The target is a Zn-ribbon domain-containing OB-fold protein from Pseudomonadota, or possibly one domain of it: MAGFAASIVLDSSKDPAWGSYWRCLEDGRLTFQACQECGHKWLPVRSHCPSCLGKTWQWQTASGDARLVSWVVYHRSYHPEVEADVPYAVGLVQLDEGPRLLARLFGPSNLEDFHVGQSLTLTINSRNGVSLPAFIPA

The starting design is a 72-residue minibinder: QLSFKDAEKLRDKMIDALENLNDGETFKLKAGDFSITLYRDGKVITAKNASKLSPEAQKALAEAGMYFLLAQ

The site centers on a target strand that includes V72, V73 and Y74. The binder's third strand pairs with it through I45 and A47, while its first helix rests on target V72, L92 and L102.

All structures and binding outcomes here are computed, and none is measured. Each trial makes substitutions in the binder and is compared with the parent, the best design so far.

## Trial 1: I36M and R40T

Is there any binding benefit from I36M with R40T?

No, the pair is a predicted liability. On the binder's second strand, M36 reaches target Y74, where I36 has no steady contact, and T40 gives up the arginine's light touch on target S70. The binder shifts, losing A47's backbone hydrogen bond to target V73 and L18's packing on target V72. Either substitution could be responsible, and neither is kept.

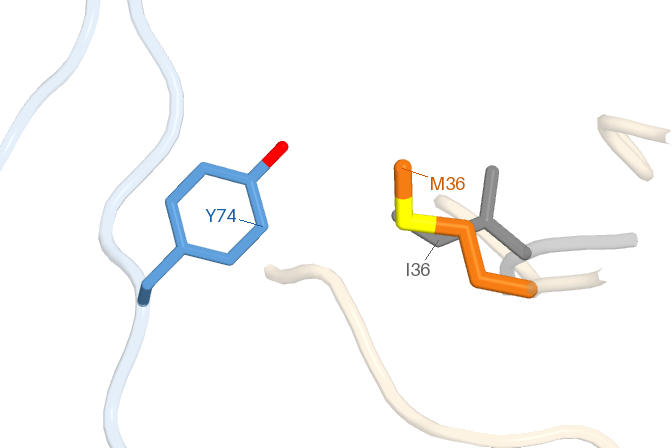
I36M near target Y74, with the old side chain gray, the new one orange and target residues blue. In every panel, a dashed line is a polar contact in that particular model; the text goes by what most predictions agree on, which may be fewer bonds.

## Trial 2: T46V

Suppose we introduce T46V. What happens to binding?

Predicted binding falls sharply. Binder T46 lies in the pairing strand and only grazes target V72, V73 and H75. Valine has nearly the same shape but no hydroxyl, and the variant cannot be placed on the target with confidence. The hydroxyl may matter, though such faint contacts do not show how. T46 stays.

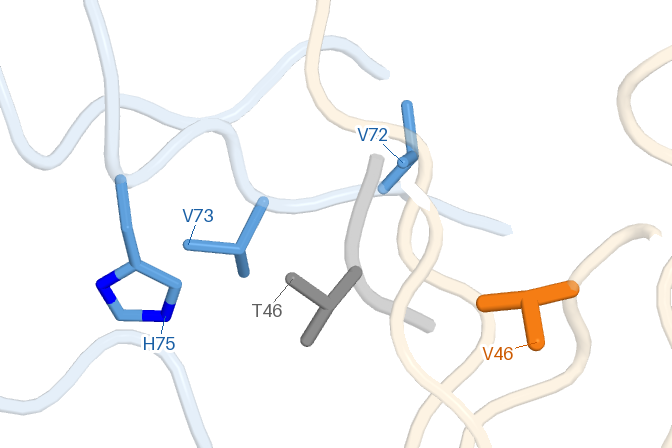
T46V laid onto the parent's pose, beside target V72, V73 and H75.

## Trial 3: I36L and Q72E

What is the expected outcome of I36L with Q72E?

Probably improved binding. Binder L36 gains packing on target Y74. At the binder's C-terminus, E72 keeps the glutamine's contact with target R127 and adds a salt bridge to it, although the like-charged target D85 is close. The pose shifts, and binder K43 and K59 reach target E112 and D11, respectively. This trial cannot divide the credit, and both substitutions enter the new parent.

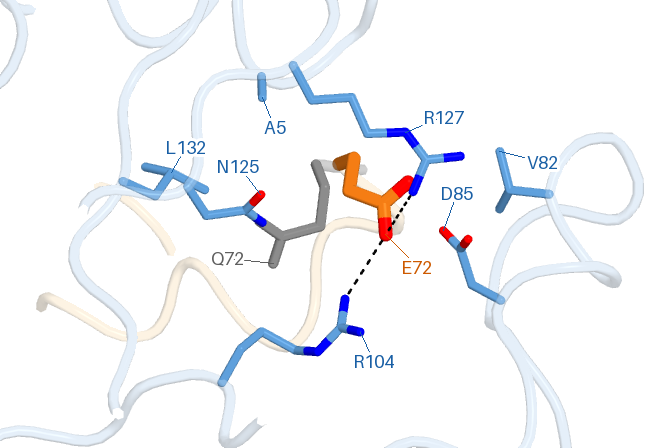
Q72E among target residues including D85, R104 and R127.

## Trial 4: A47I and L69F

After A47I and L69F, does binding go down?

Yes, it is predicted to drop steeply. In the pairing strand, binder I47 packs against target Y74 and Y78 but lacks the alanine's backbone hydrogen bond to target V73. In the third helix, binder L69 rests on both tyrosines, whereas F69 only brushes Y74. The pose shifts and binder L36 loses Y74 too. Crowding is a plausible cause, and the pair is dropped.

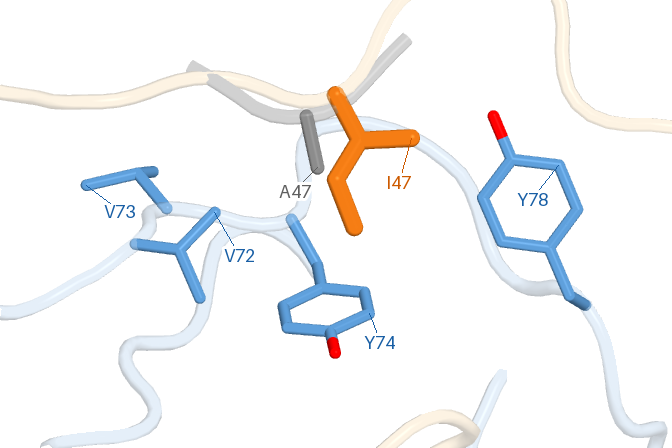
A47I beside target V72, V73, Y74 and Y78.

## Trial 5: L18N and I45A

Is L18N with I45A a gain or a loss for binding?

A large loss, by the prediction. In the parent, binder L18 and I45 both cover target V72, and their backbones hydrogen-bond to target S70 and V73, respectively. The variant has no reliable pose. Making one residue polar and the other small probably strips away that hydrophobic cover, though their separate costs are unknown. The parent stands.

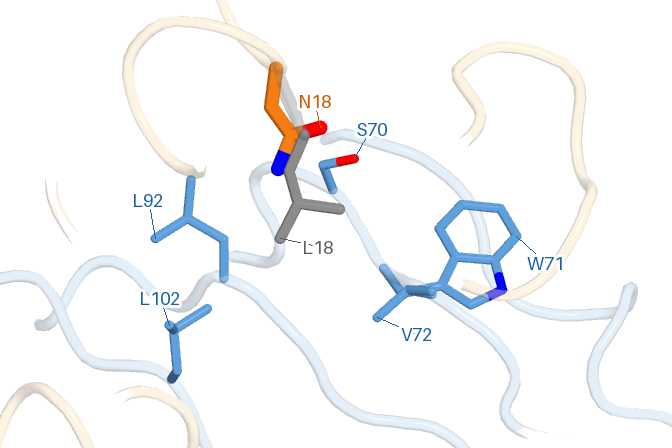
L18N laid onto the parent's pose, near target S70, V72, L92 and L102.

## Trial 6: E72Q

In which direction does E72Q move binding?

Downward: modelled binding deteriorates. Binder E72 forms a salt bridge with target R127, while the neutral glutamine finds no lasting partner. Because this undoes just one substitution from trial 3, it suggests that the negative charge contributes despite target D85 nearby. E72 is retained.

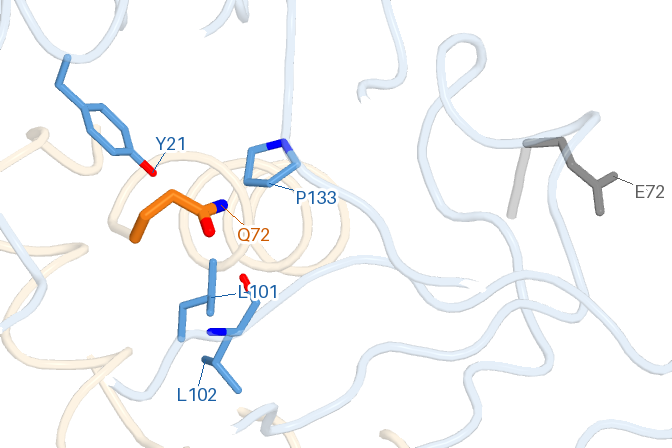
E72Q with the parent laid onto the new pose, near target Y21, L101, L102 and P133.

## Trial 7: I45V

Does I45V bring any benefit?

None; it is expected to weaken binding. Like the isoleucine, binder V45 packs on target V72 and hydrogen-bonds through its backbone to target V73. Nearby, however, binder K43 stops packing against target E112. Valine is one carbon smaller and may fill the space less well, but the contacts explain little more. I45 stays.

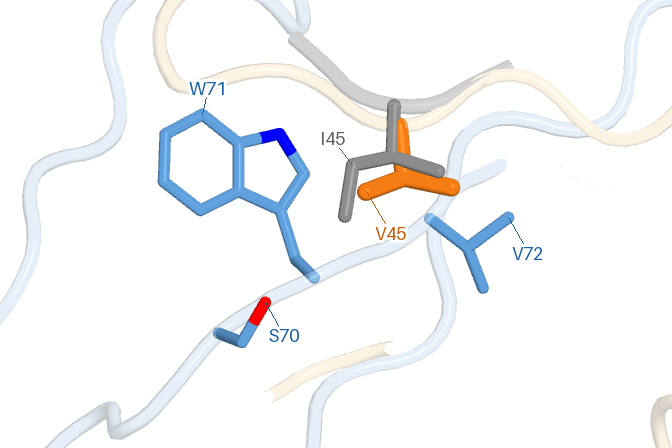
I45V beside target S70, W71 and V72.

## Trial 8: L36A

What happens to binding if we introduce L36A?

Predicted binding increases. Binder L36 packs against target Y74, which alanine scarcely reaches. Yet binder N49 gains backbone hydrogen bonds to target H75 and S77, extending the strand pairing, and binder E72 now meets target R76. Binder Q58 loses its contact with target F4. The smaller side chain seems to let the strands settle together, and this variant becomes the parent.

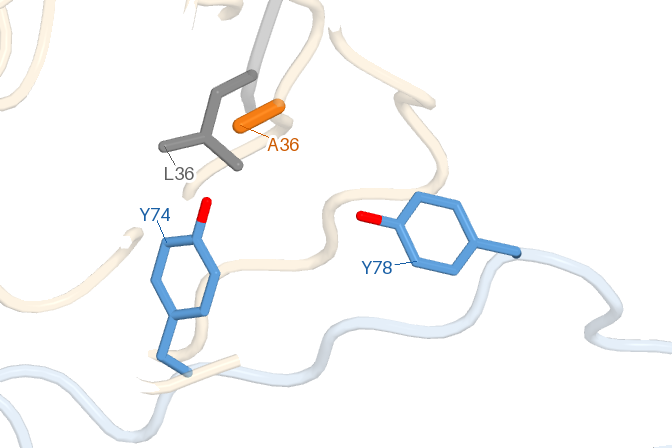
L36A near target Y74 and Y78.

## Trial 9: M66I

What outcome should we expect from M66I?

Probably much diminished binding. Binder M66, just before the third helix, lightly touches target L102, and isoleucine makes no steady contact. The first helix gains some packing, but binder N49 loses its hold on target Y74 and its backbone bond to target H75. A branched side chain may disturb the binder's own packing here, so the effect could be indirect. M66 stays.

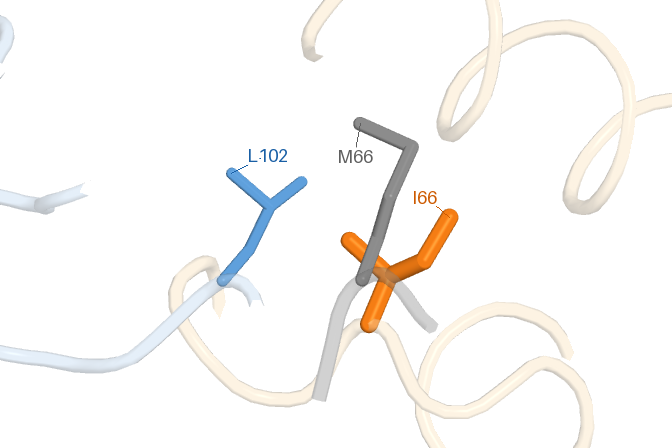
M66I near target L102.

## Trial 10: A36H

Does binding go down after A36H?

Yes, the prediction is that it does. Binder H36 packs on target Y74 and hydrogen-bonds to it, far more contact than alanine makes. Meanwhile binder N49 loses those same interactions with Y74, along with its backbone bond to target H75. As trial 8 also suggests, room at position 36 seems more valuable than direct contact. A36 is kept.

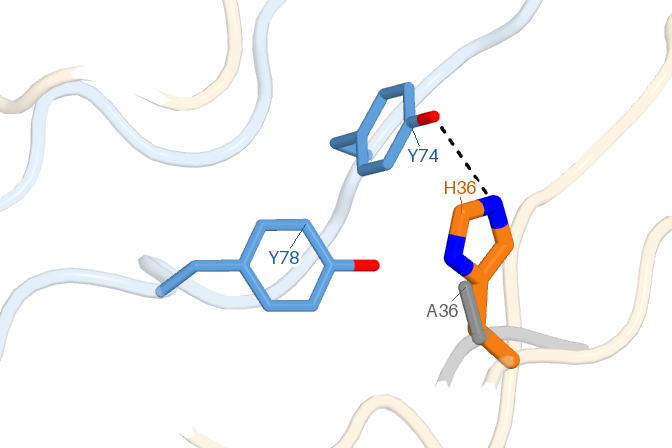
A36H near target Y74 and Y78.

## Trial 11: E72Q

On the parent carrying A36, is E72Q a gain or a loss?

Seemingly a large loss in modelled binding. Here binder E72 forms a salt bridge with target R76 and a hydrogen bond with target Y88. Glutamine instead lies against target Y21, L101 and L102, and binder N49 loses its hydrogen bonds to target Y74, H75 and S77. The arginine partner differs from that in trial 6, but again the charge appears to anchor the C-terminus. E72 remains.

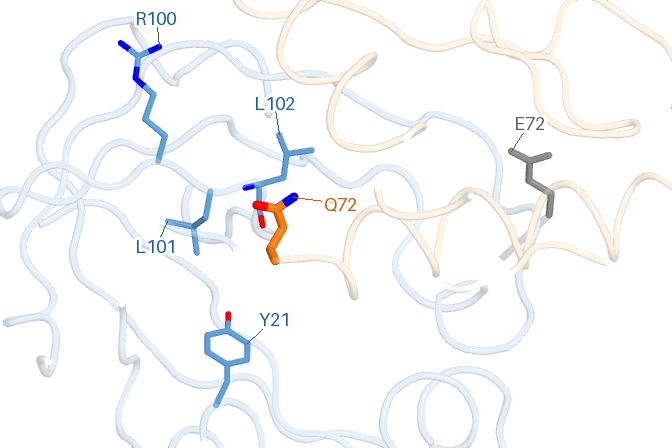
E72Q with the parent laid onto the new pose, near target Y21, R100, L101 and L102.

## Trial 12: G65N and E72Q

Which way does binding move with G65N and E72Q together?

Far downward, as computed. Binder G65 sits in a loop, just grazing target P44 and L102, while binder E72 holds target R76 and Y88. With both replaced, no dependable pose emerges. E72Q alone already carries a large predicted cost, so the share of G65N is unclear. Neither is carried forward.

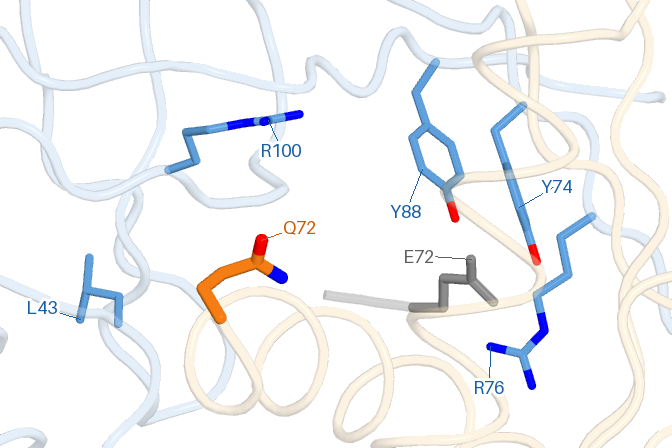
E72Q laid onto the parent's pose, near target residues including Y74, R76 and Y88.

## Trial 13: G65N and F68I

Is there any benefit from G65N with F68I?

None; the pair is a severe predicted liability, and its placement is uncertain. In the parent, binder F68 spans target Y74, V90 and L102, a hydrophobic patch that isoleucine may be too small to cover. Asparagine may also fit poorly where binder G65 passes target P44 and L102. Both G65N variants fare badly, but neither isolates it. The parent is unchanged.

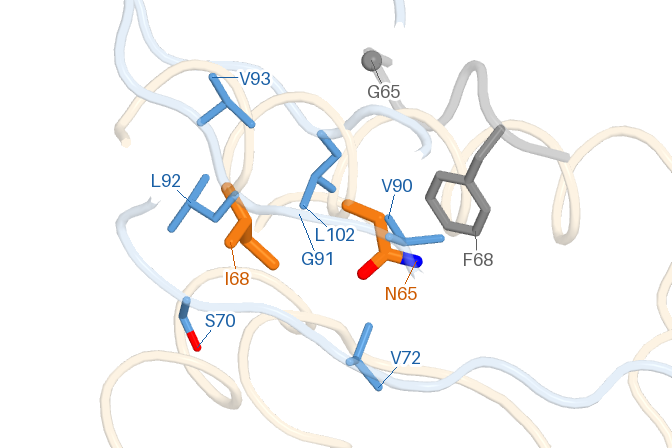
F68I and G65N laid onto the parent's pose, near target residues including V72, V90, L92 and L102.

## Trial 14: I45R

If we introduce I45R, what happens to binding?

It is predicted to decrease greatly. Binder R45 keeps neither the packing on target V72 nor the backbone bond to target V73, and the binder adopts a different pose. A long, charged side chain probably suits this hydrophobic spot poorly. Together with the milder loss for valine, this points to a close fit for isoleucine, which stays.

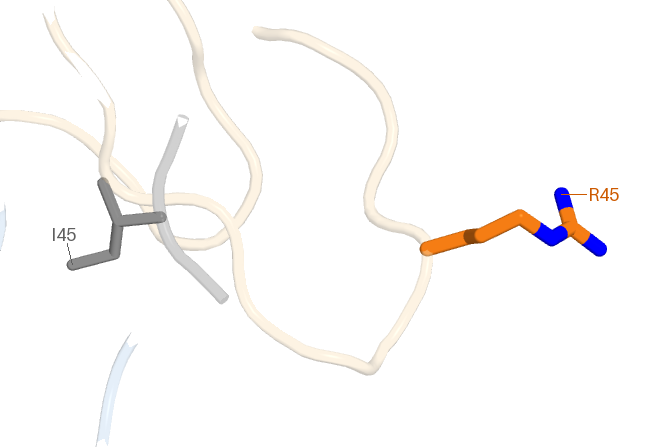
I45R with the parent laid onto the new pose, and no target residue close enough to draw.

## Trial 15: A62G and M66I

What is the expected outcome of A62G with M66I?

Probably far weaker binding. In the parent, binder A62 and M66 only skim target W18 and L102, respectively. In the shifted variant, G62 skims target Y78 and H79, and I66 packs on target F4, H79 and E81. Binder I45 and A47 both lose their backbone bonds to target V73, which likely outweighs the new contacts. M66I is already costly alone, so A62G cannot be judged here. Both are discarded.

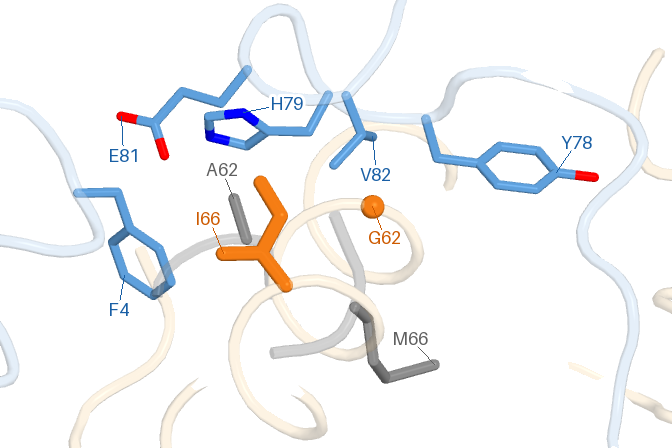
M66I and A62G with the parent laid onto the new pose, near target F4, Y78, H79, E81 and V82.

## Trial 16: D33K

After D33K, does binding go down?

Yes, and by a wide predicted margin. Neither aspartate nor lysine at this binder loop position touches the target steadily. Even so, the pose shifts, binder A47 loses its backbone bond to target H75, and binder N49 lets go of target Y74. Reversing the charge may alter the loop or the overall electrostatics, but local contacts offer no explanation. D33 stays.

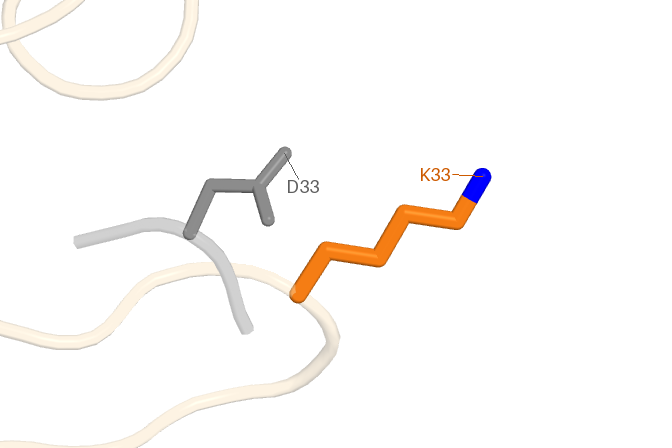
D33K with the parent laid onto the new pose, and no target residue within drawing range.

## Trial 17: A62G

Is A62G by itself a gain or a loss?

Seemingly a heavy loss in predicted binding. In the binder's second helix, a faint contact with target W18 gives way to an equally faint one with target I8. The pose shifts, again breaking the links from binder A47 to target H75 and from binder N49 to target Y74. Glycine tends to destabilize helices, which may matter more than either light contact. A62 is retained.

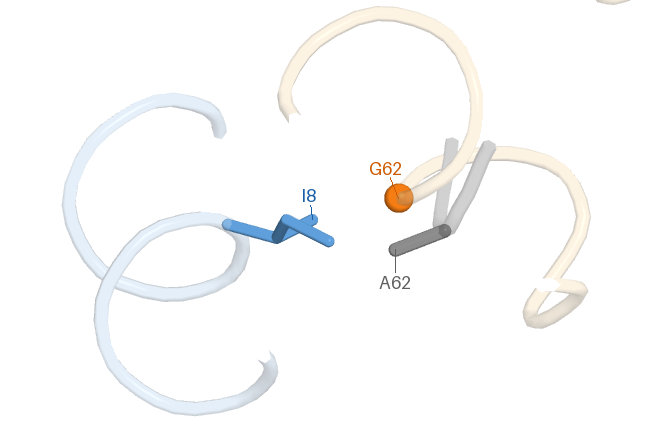
A62G near target I8.

## The overall best

The best design comes from trial 8 and differs from the start by I36A and Q72E. It is predicted to bind far better, with a confidently modelled interface.

Its sequence is: QLSFKDAEKLRDKMIDALENLNDGETFKLKAGDFSATLYRDGKVITAKNASKLSPEAQKALAEAGMYFLLAE

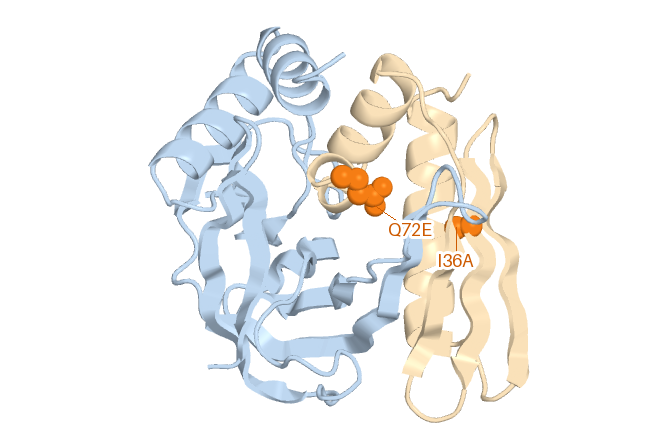
The final complex, with the target pale blue, the binder pale orange and side chains that differ from the start as orange spheres.

## What this target wants

The predictions favor a long strand pairing, with the backbones of binder I45, A47 and N49 bonded to target V73, H75 and S77. Many poorer variants lose part of it, even while gaining contacts elsewhere. Position 45 does best with isoleucine, 46 with threonine and 36 with a small alanine that appears to leave room beside target Y74.

Hydrophobic side chains flank the pairing in the model: binder L18 on target V72, I15 on target L92 and L102, and F68 on target Y74, V90 and L102. Position 72 favors a negative charge facing a target arginine, R76 in the final pose. Binder E8, E19 and K59 add salt bridges to target R46, R100 and D11, respectively, though these positions are untested.

The predictions argue against bulk at binder position 36, a shorter or charged residue at 45, and neutralizing 72. Enlarging 47 and 69, weakening the hydrophobic pair 18 and 45, and replacing G65 or F68 also look unfavorable, but only combinations are tested. Finally, the predictions favor keeping binder D33, A62 and M66, which hardly touch the target yet are each costly to change in the ways tried.